# Designing a minibinder against an AraC family regulator

The starting design is a 66-residue minibinder, and its target is an AraC family transcriptional regulator from Anaerolineae, possibly a single domain of it.

Target sequence: MAYTCDLVERPTQPTLSIRTSSAVQDLPDVLGQSYGAISQYLAVLGESPAGAPFVGYYNMDMQDLDIEIGFPVSKELSGKGNIQTSEIQGGKFAATLHIGSYGEIESAYDALSRWMNENGHDSIGVSYEIYLNDPTRVQPNELQTKILFPLK

Starting binder: MKKFLAFYAELGLLFYYYQQQMNEILKEHDDDDDEEKLEKLYEIQLEYRKQVREVFKEFEKKYLNQ

This is the structural model for those sequences.
């Protein structure tokens, strides 16, 4: 696939999130339960997500992933239990859009990493995936996943 | 950027979205009879299972045939 990679600057985005560790095989339960808990809590607050669900990956140890699971919100909201007041810190990001099945996303990461190297950009070692549309309502080739690497 | 990561993350997203669809049926039909609610919930569960099978099939095709 051909990817358009960009340097973008974004404002700080308030979020509600759960920061946890997980082995990769536990992600279905961990993600599903975490998104469900945050969505339910937002409903209790009389709020709704300000945008698409996201995951932040803080390492790539498949036996002990350090992940952040959350929703953007339109204003800072108080957490409850393991649901934290949080943010995607504003600043510069290397960004690309993956259009296609999630199983094909590695090529997007490869393109973005290559583009960053060619343009002299350094990641802080965190990646965000933002799942822009609902996989139960579109075909796999219509799925849109935004990938953001915060830059130094 | 790991293919296993994408596979398991997709399963987690499917779990979340189908659960939300089931929750909407329960909310919209609070005063409906139980049979109608059960039929709609069952249809959602069938679609969830179908889509999970498709995800496993694609994973096997792409990664276990290597």
């Amino acid at each position: 696939m051909a990817y358009t990679c960009d340097l973008v600057e974004r404002p700080t985005q308030p979020t509600l999130s759960i920061r946890t560790s997980s082995a990769v095989q536990d992600l279905p339960d961990v993600l599903g339960q975490s998104y469900g808990a945050i969505s339910q809590y937002l409903a209790v607050l009389g709020e709704s997500p300000a945008g698409a669900p996201f995951v932040g990956y803080y390492n790539m140890d498949m036996q002990d992933l350090d992940i952040e699971i959350g929703f953007p919100v339109s204003k800072e909201l108080s957490g409850k239990g393991n649901i934290q007041t949080s943010e995607i810190q504003g600043g510069k990001f290397a960004a690309t859009l993956h259009i296609g099945s999630y199983g094909e996303i590695e090529s997007a990461y490869d393109a973005l990493s290559r583009w960053m190297n060619e343009n002299g950009h350094d990641s802080i070692g965190v990646s965000y995936e933002i799942y822009l549309n609902d996989p139960t309502r579109v075909q796999p080739n219509e799925l849109q996943t935004k990938i953001l690497f915060p830059l130094k | 950027m790991k293919k296993f990561l994408a596979f398991y993350a997709e399963l987690g997203l499917l779990f979340y979205y189908y659960q939300q669809q089931m929750n909407e049926i329960l909310k919209e039909h609070d005063d409906d009879d139980d049979e109608e609610k059960l039929e709609k919930l069952y249809e959602i569960q069938l679609e969830y299972r179908k889509q999970v099978r498709e995800v496993f099939k694609e994973f096997e095709k792409k990664y276990l045939n290597q």

The binder's first helix makes most of the contacts. Its L5 sits among target V24, Y57, M60 and M62, while L13 and Y16 lie against target Y35 and nearby aromatic residues. Binder Y17, Y18 and Q21 meet the target loop from D134 to T136. From the second helix, Q51 hydrogen-bonds to the backbone of target P135, and K62 forms a salt bridge with target E104.

All structures and changes in binding here are computed, with nothing measured at the bench. Mutations always refer to the binder, and each mutant is built from and compared with the incumbent, the best design so far.

## Mutant 1

Do M1E, F15Y and Y17F make the binder stickier to the target?

Prediction: No, less sticky, so the starting design stays. Position 1 remains marginal, position 15 still covers target G32, and position 17 still meets target D134 and P135. Elsewhere, binder E58 gains a hydrogen bond to target S101, but Q51 loses its bond to target P135, and A6 and Y16 lose some packing. No single mutation can be blamed.

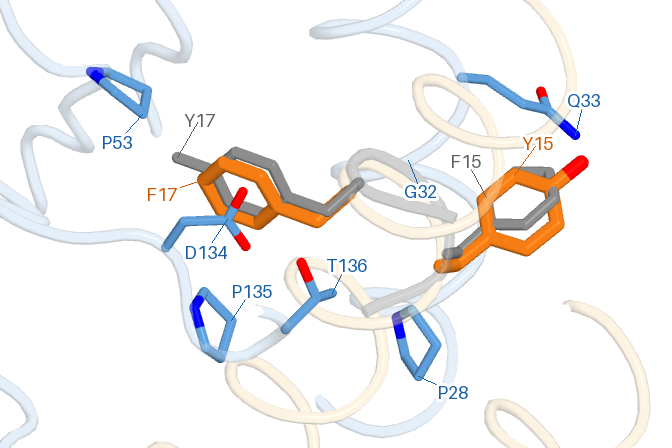
Y17F and F15Y near target G32, D134 and P135, with old side chains gray, new ones orange and target residues blue. Dashes in these pictures mark polar contacts in a single prediction; the text follows the consensus of the predictions, so the two can differ.

## Mutant 2

Does L5F reduce how well the binder holds onto the target?

Prediction: Yes, the hold is greatly reduced, and L5 stays. Leucine nestles among target V24, Y57, M60 and M62, whereas phenylalanine loses V24. Both are hydrophobic, so shape is the likely problem: a broad, rigid ring may fit this pocket poorly.

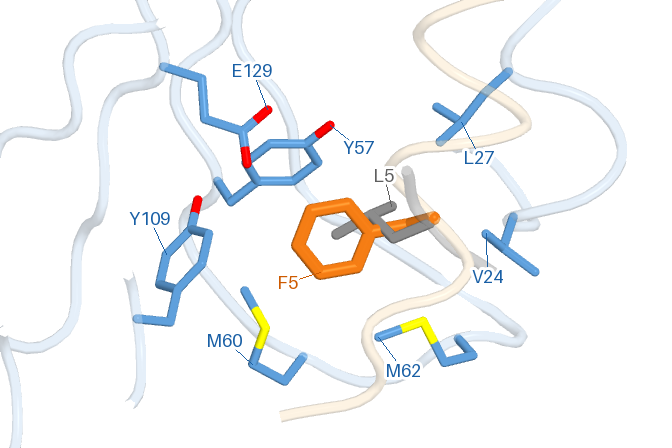
L5F among target V24, Y57, M60 and M62.

## Mutant 3

Does Q51L make the binder stick better?

Prediction: No, it makes binding much worse, and Q51 stays. Glutamine's amide donates a hydrogen bond to the backbone of target P135. Leucine cannot, and instead rests against target T136, while binder Y18 loses T136 and Y16 loses target S39. The hydrogen bond probably helps seat the binder against this loop.

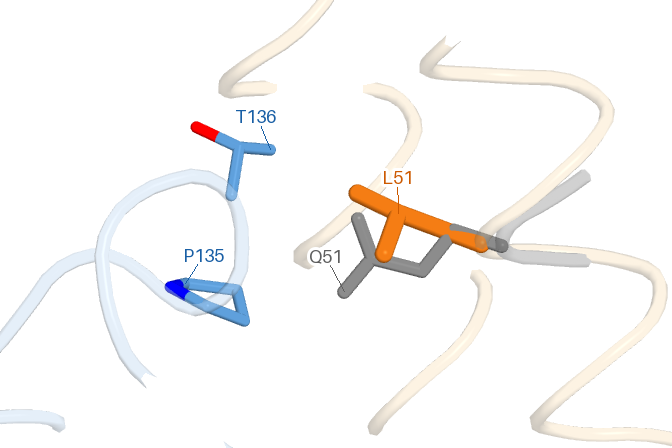
Q51L beside target P135 and T136.

## Mutant 4

Is the combination of L13Y, L14M and Y18F harmful or helpful?

Prediction: Very harmful, apparently, and it is dropped. In the incumbent, L13 lies among target Y35, Y102 and Y131, L14 meets target P135, and Y18 meets target T136. The mutant cannot be placed reliably, so its contacts are unknown. A bulky tyrosine at 13 might crowd the target's rings, though the other mutations could contribute.

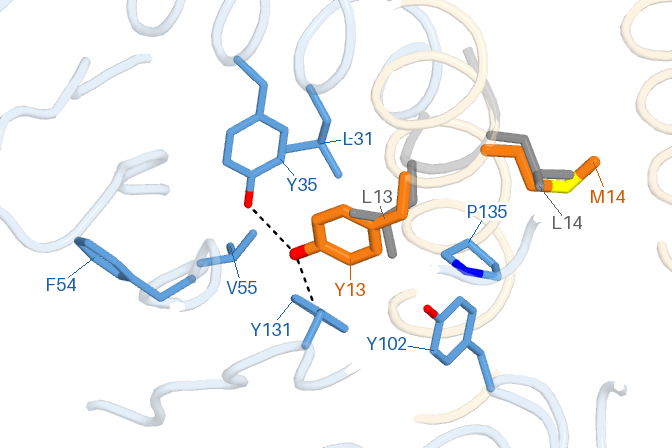
L13Y and L14M with target Y35, Y102, Y131 and P135.

## Mutant 5

True or false: E47N costs the binder some of its binding.

Prediction: False; it gains binding and becomes the incumbent. Neither glutamate nor asparagine at this second-helix position keeps in touch with the target, so contacts do not explain the gain. Removing a negative charge may act indirectly.

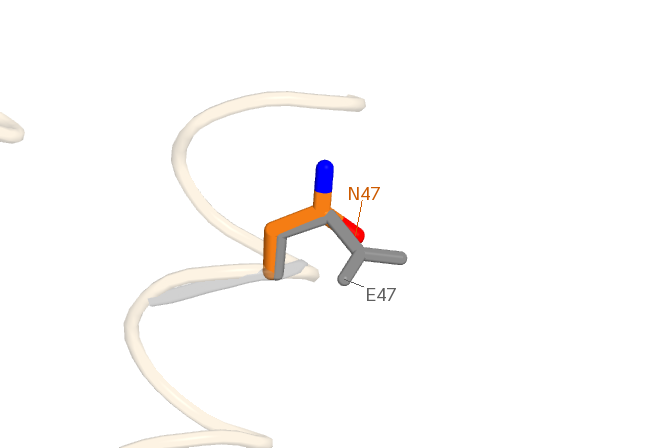
E47N, with no target residue near enough to be drawn.

## Mutant 6

Do Y17F, Q21N and K62R make the binder stickier?

Prediction: No, far less sticky, so the incumbent stands. Beforehand, Y17 lies against target D134 and P135, Q21 hydrogen-bonds to target T136, and K62 by now only grazes target S101, G103 and E104. Afterward, no trustworthy arrangement emerges. Losing a hydroxyl and shortening an amide side chain beside the same loop may be too much, but the cause is unresolved.

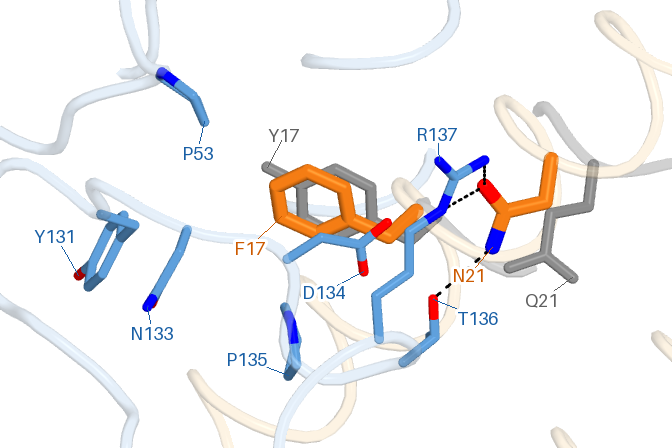
Y17F and Q21N beside target D134, P135, T136 and R137.

## Mutant 7

Does Y16F loosen the binder's hold?

Prediction: No, the hold is essentially unaffected, and the incumbent keeps its place. Either ring lies against target Y35, G36, S39 and F71. Glycine's lack of a side chain leaves room for a flat ring, and the tyrosine hydroxyl seems dispensable.

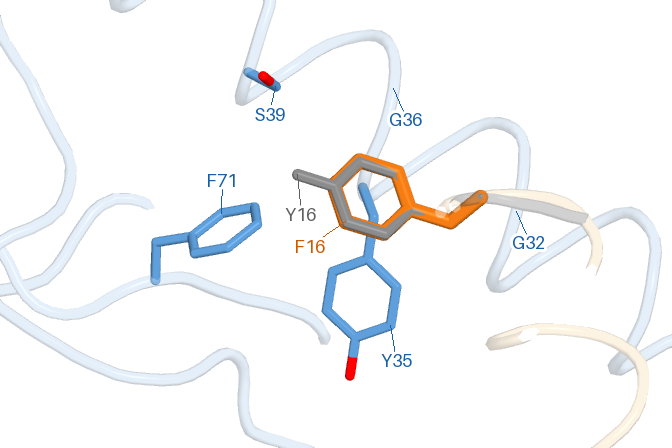
Y16F against target Y35, G36, S39 and F71.

## Mutant 8

Do Y17F, Q21L and Q51M help the binder stick?

Prediction: No, they make binding worse and are set aside. F17 keeps the tyrosine's neighbors, but L21 merely rests against target T136 where glutamine formed a hydrogen bond, and M51 gives up target P135 without finding a lasting partner. Binder Y16 gains a hydrogen bond to target S39, while K2, A6 and L13 lose some packing. As with Q51L, the loop appears to prefer polar partners at these positions.

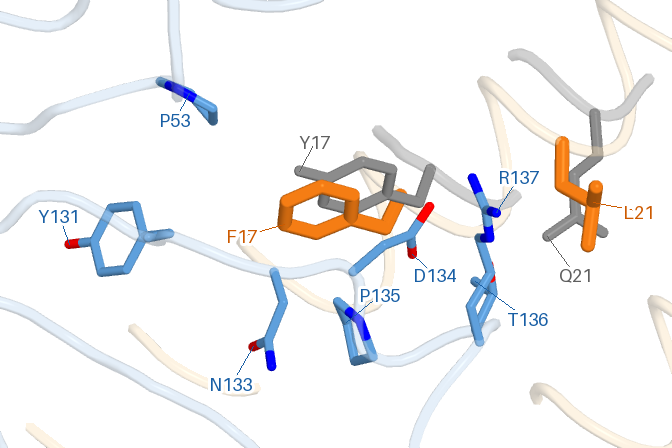
Y17F and Q21L near target D134, P135 and T136.

## Mutant 9

Are K2L, F15D and I44L together harmful or helpful?

Prediction: Neither, apparently, so none is adopted. Leucine takes over lysine's contacts with target E106 and Y109, aspartate lies over target G32 as phenylalanine did, and position 44 stays off the interface. Unless opposing effects cancel, neither the charge at 2 nor the ring at 15 is essential.

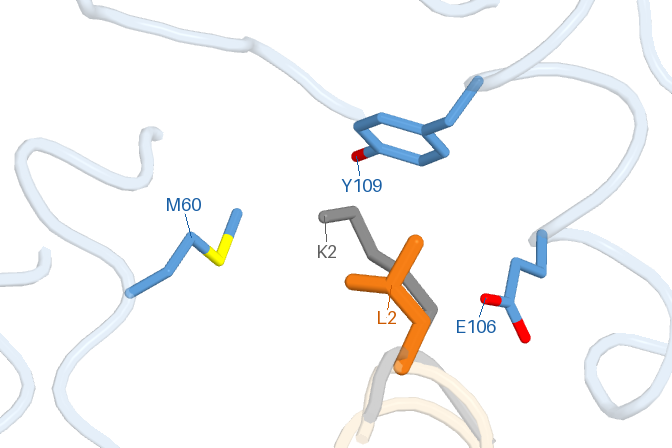
K2L beside target E106 and Y109.

## Mutant 10

True or false: K3L, A9V and Y16F together cost the binder some binding.

Prediction: False; it gains binding, and all three enter the incumbent. A9 only brushes the target, whereas the larger V9 sits firmly against target L31 and Y131. Position 3 stays peripheral near target G103, F16 keeps the tyrosine's contacts, and binder F15 now reaches target D29. Since Y16F alone is neutral, valine filling a hydrophobic gap is a plausible explanation, though it is not separated from K3L.

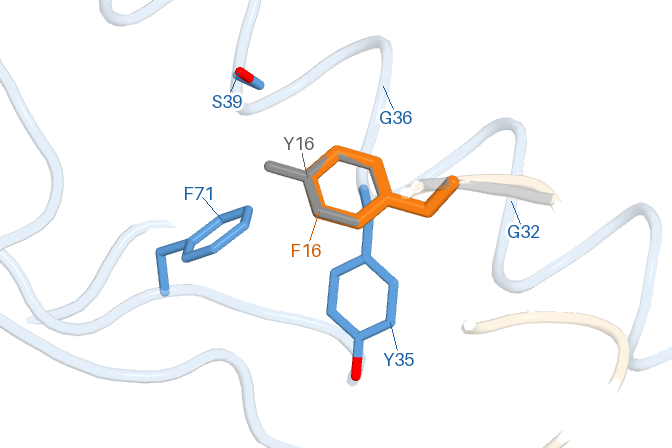
Y16F with target G32, Y35, G36, S39 and F71.

## Mutant 11

Do L13P, L14F and K62Q make the binder stickier?

Prediction: No, far less sticky, and the incumbent remains. The mutations replace the leucines facing the target's tyrosine cluster and P135, along with a lysine loosely near target E104. The resulting complex is too uncertain to read. Proline lacks the backbone NH that a helix needs, making L13P the natural suspect, though an unproven one.

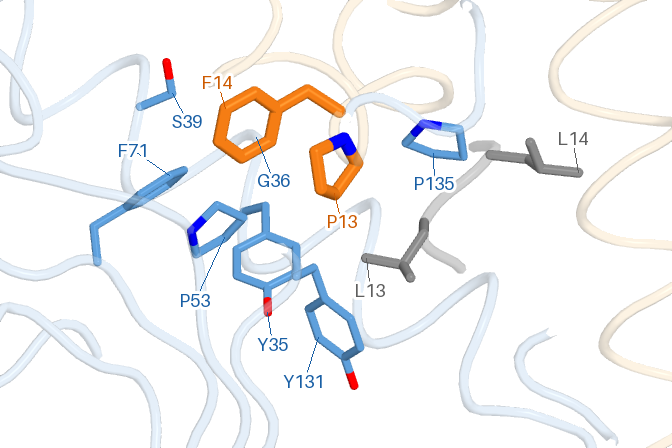
L13P and L14F near target Y35, Y131 and P135.

## Mutant 12

Do L5I, L13A and F16K reduce the binder's hold?

Prediction: Yes, drastically, so none is kept. I5 changes the shape offered to the pocket at target V24 and Y57, A13 withdraws bulk from the tyrosine cluster, and K16 puts a charge where a ring met target Y35 and F71. With no dependable placement for the mutant, any of these could be responsible.

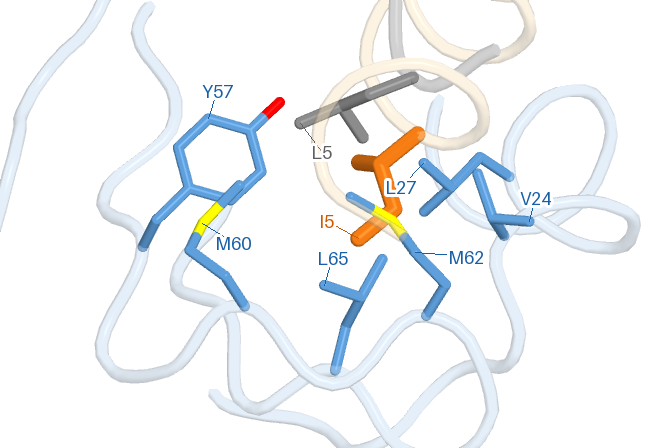
L5I near target V24, Y57, M60 and M62, with the mutant laid onto the earlier design's pose.

## Mutant 13

Does the binder stick better with L5N, F15L and Y17F?

Prediction: No, binding gets worse, and the incumbent is unchanged. N5 keeps target M62 but loses V24, Y57 and M60. L15 keeps target G32 but loses D29, and F17 retains the tyrosine's contacts. A small polar residue in a hydrophobic pocket is the likeliest cost, although it is not tested alone.

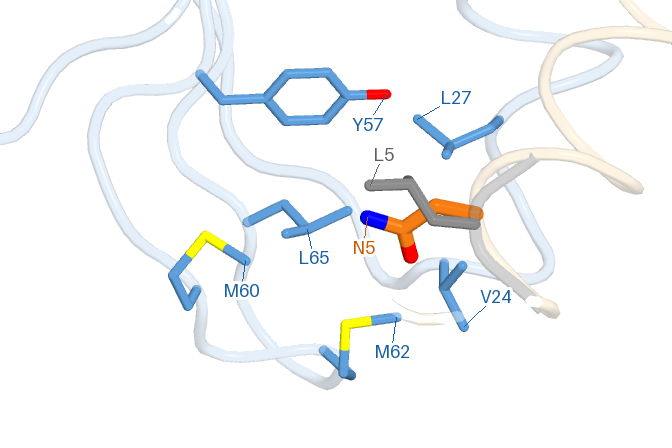
L5N among target V24, Y57, M60 and M62.

## Mutant 14

Is the set K2M, Y8N and K62R harmful or helpful?

Prediction: Helpful, apparently, and this mutant becomes the incumbent. M2 preserves the contacts with target E106 and Y109. N8 keeps target V24 and P28 but releases Q25 and L27, while binder F4 now meets V24. Where lysine only skims the surface, R62 lies along target G103 and E104, hydrogen-bonds to S101 and forms a salt bridge with E104.

Arginine's broad charged tip suits such a polar loop, but the credit belongs to the set. K62R also appears in mutant 6, so it guarantees nothing.

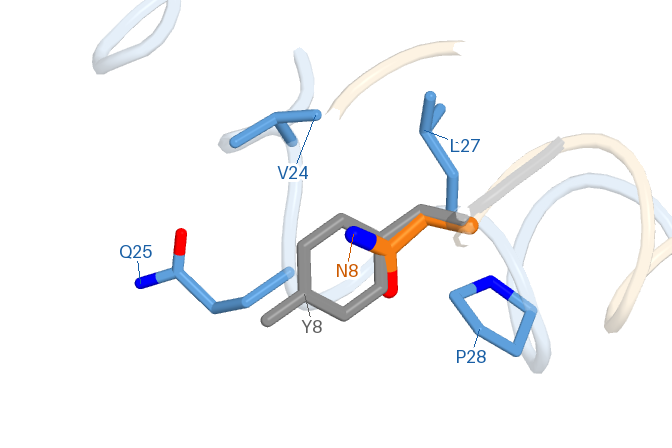
Y8N beside target V24, Q25, L27 and P28.

## Mutant 15

True or false: N8Y, Y17F and Q21N cost the binder some binding.

Prediction: True, binding is lost, and the incumbent holds. Y8 regains target Q25, F17 stays against target D134 and P135, and N21 adds a hydrogen bond to target R137 alongside T136. Binder E24 also pairs with R137. However, V9 trades target Y131 for Y102, and L3 and F4 lose contacts. The helix may be shifting in a way that the new polar bonds do not repay.

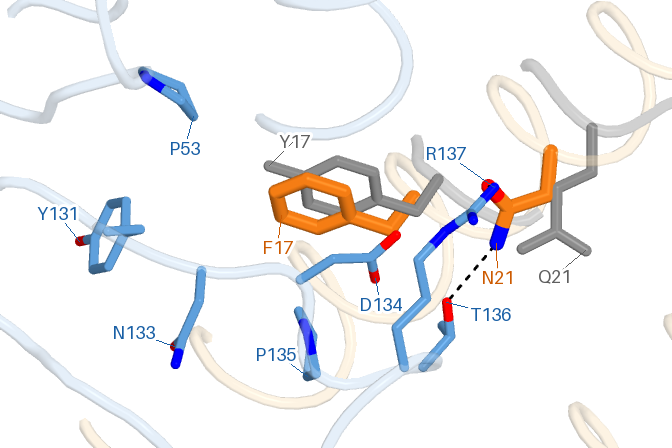
Y17F and Q21N with target D134, P135, T136 and R137.

## Mutant 16

Do N8Y, Q21N and Q51A make the binder stickier?

Prediction: No, much less sticky, and they are discarded. Y8 again reaches target Q25, and N21 hydrogen-bonds to target D134 and R137 as well as T136. A51 cannot bond to the P135 backbone and only skims the loop, while binder L3, F4 and F15 lose contacts. Mutant 15 shares the first two mutations and suffers less, which points toward the loss of Q51.

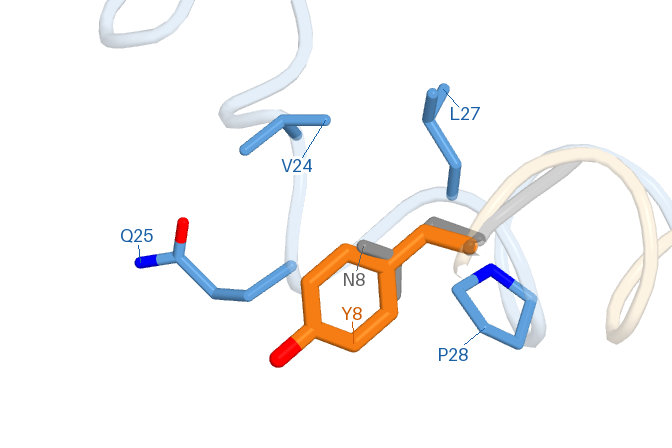
N8Y beside target V24, Q25, L27 and P28.

## Mutant 17

Does Y17H weaken the binder's hold?

Prediction: No, the hold is about the same, and Y17 stays. Histidine meets target D134 and P135 as tyrosine does, although binder L13 loses target Y35 and F16 loses target S39. A smaller polar ring seems sufficient. Every mutant containing Y17F fares worse, hinting that polarity matters here, but Y17F is never tested alone.

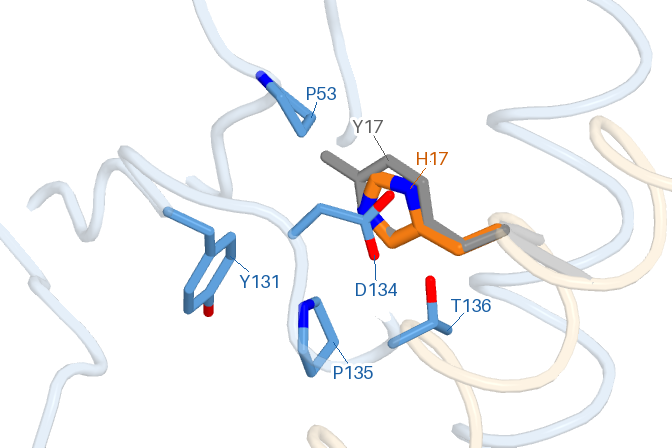
Y17H beside target D134 and P135.

## Mutant 18

Do M1L, N8G and L13I make the binder stick better?

Prediction: No, they make binding worse, leaving the incumbent in place. Position 1 remains marginal. G8 loses target V24 and keeps only slight contact with L27 and P28, while I13 exchanges target Y35 for P135. Binder L3 and F15 also lose packing. Glycine may destabilize the helix, and isoleucine's branching may suit the tyrosine cluster less well, but these effects are not separated.

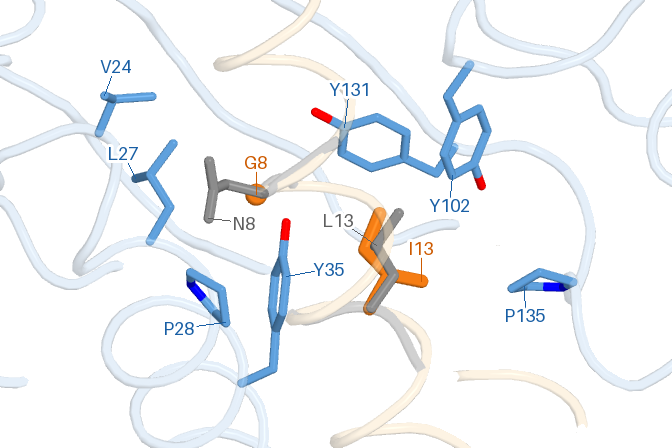
L13I and N8G with target V24, P28, Y35, Y102, Y131 and P135.

## What this target wants

The best design overall is mutant 14, carrying K2M, K3L, Y8N, A9V, Y16F, E47N and K62R. It is predicted to bind far better than the starting design, with a confidently modelled interface.

Final binder: MMLFLAFNVELGLLFFYYQQQMNEILKEHDDDDDEEKLEKLYEIQLNYRKQVREVFKEFEKRYLNQ

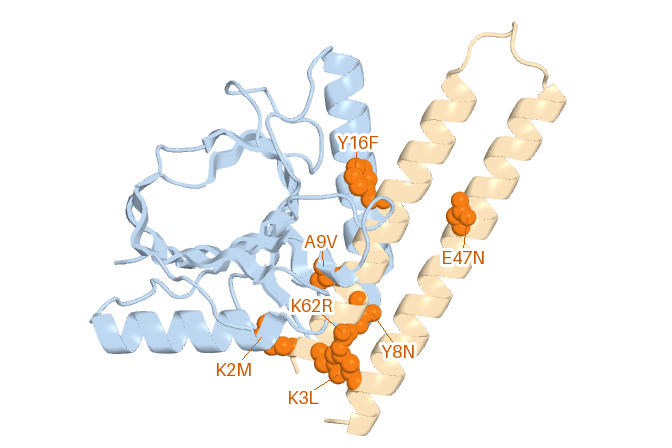
The final complex, with the target pale blue, the binder pale orange and side chains that differ from the start as orange spheres.

The predictions favor a first helix with closely fitted hydrophobic side chains: leucine at 5 for the pocket at target V24, Y57 and M62, leucine at 13 among target Y35, Y102 and Y131, and an aromatic ring at 16 over target G36 and F71. Valine at 9, against target L31 and Y131, is supported as part of a group of mutations.

At the target's loops, they favor polar partners, above all glutamine at 51 for the P135 backbone. Evidence from combined mutations also supports glutamine at 21 for target T136 and arginine at 62 for target S101 and E104. Position 17 accepts tyrosine or histidine, and positions 2 and 15 appear more forgiving.

The clearest things to avoid are phenylalanine at 5 and a nonpolar replacement for Q51, with replacements for L13 and the Y17F mutation also under suspicion. Extra hydrogen bonds at the edge do not ensure better predicted binding when packing elsewhere is lost.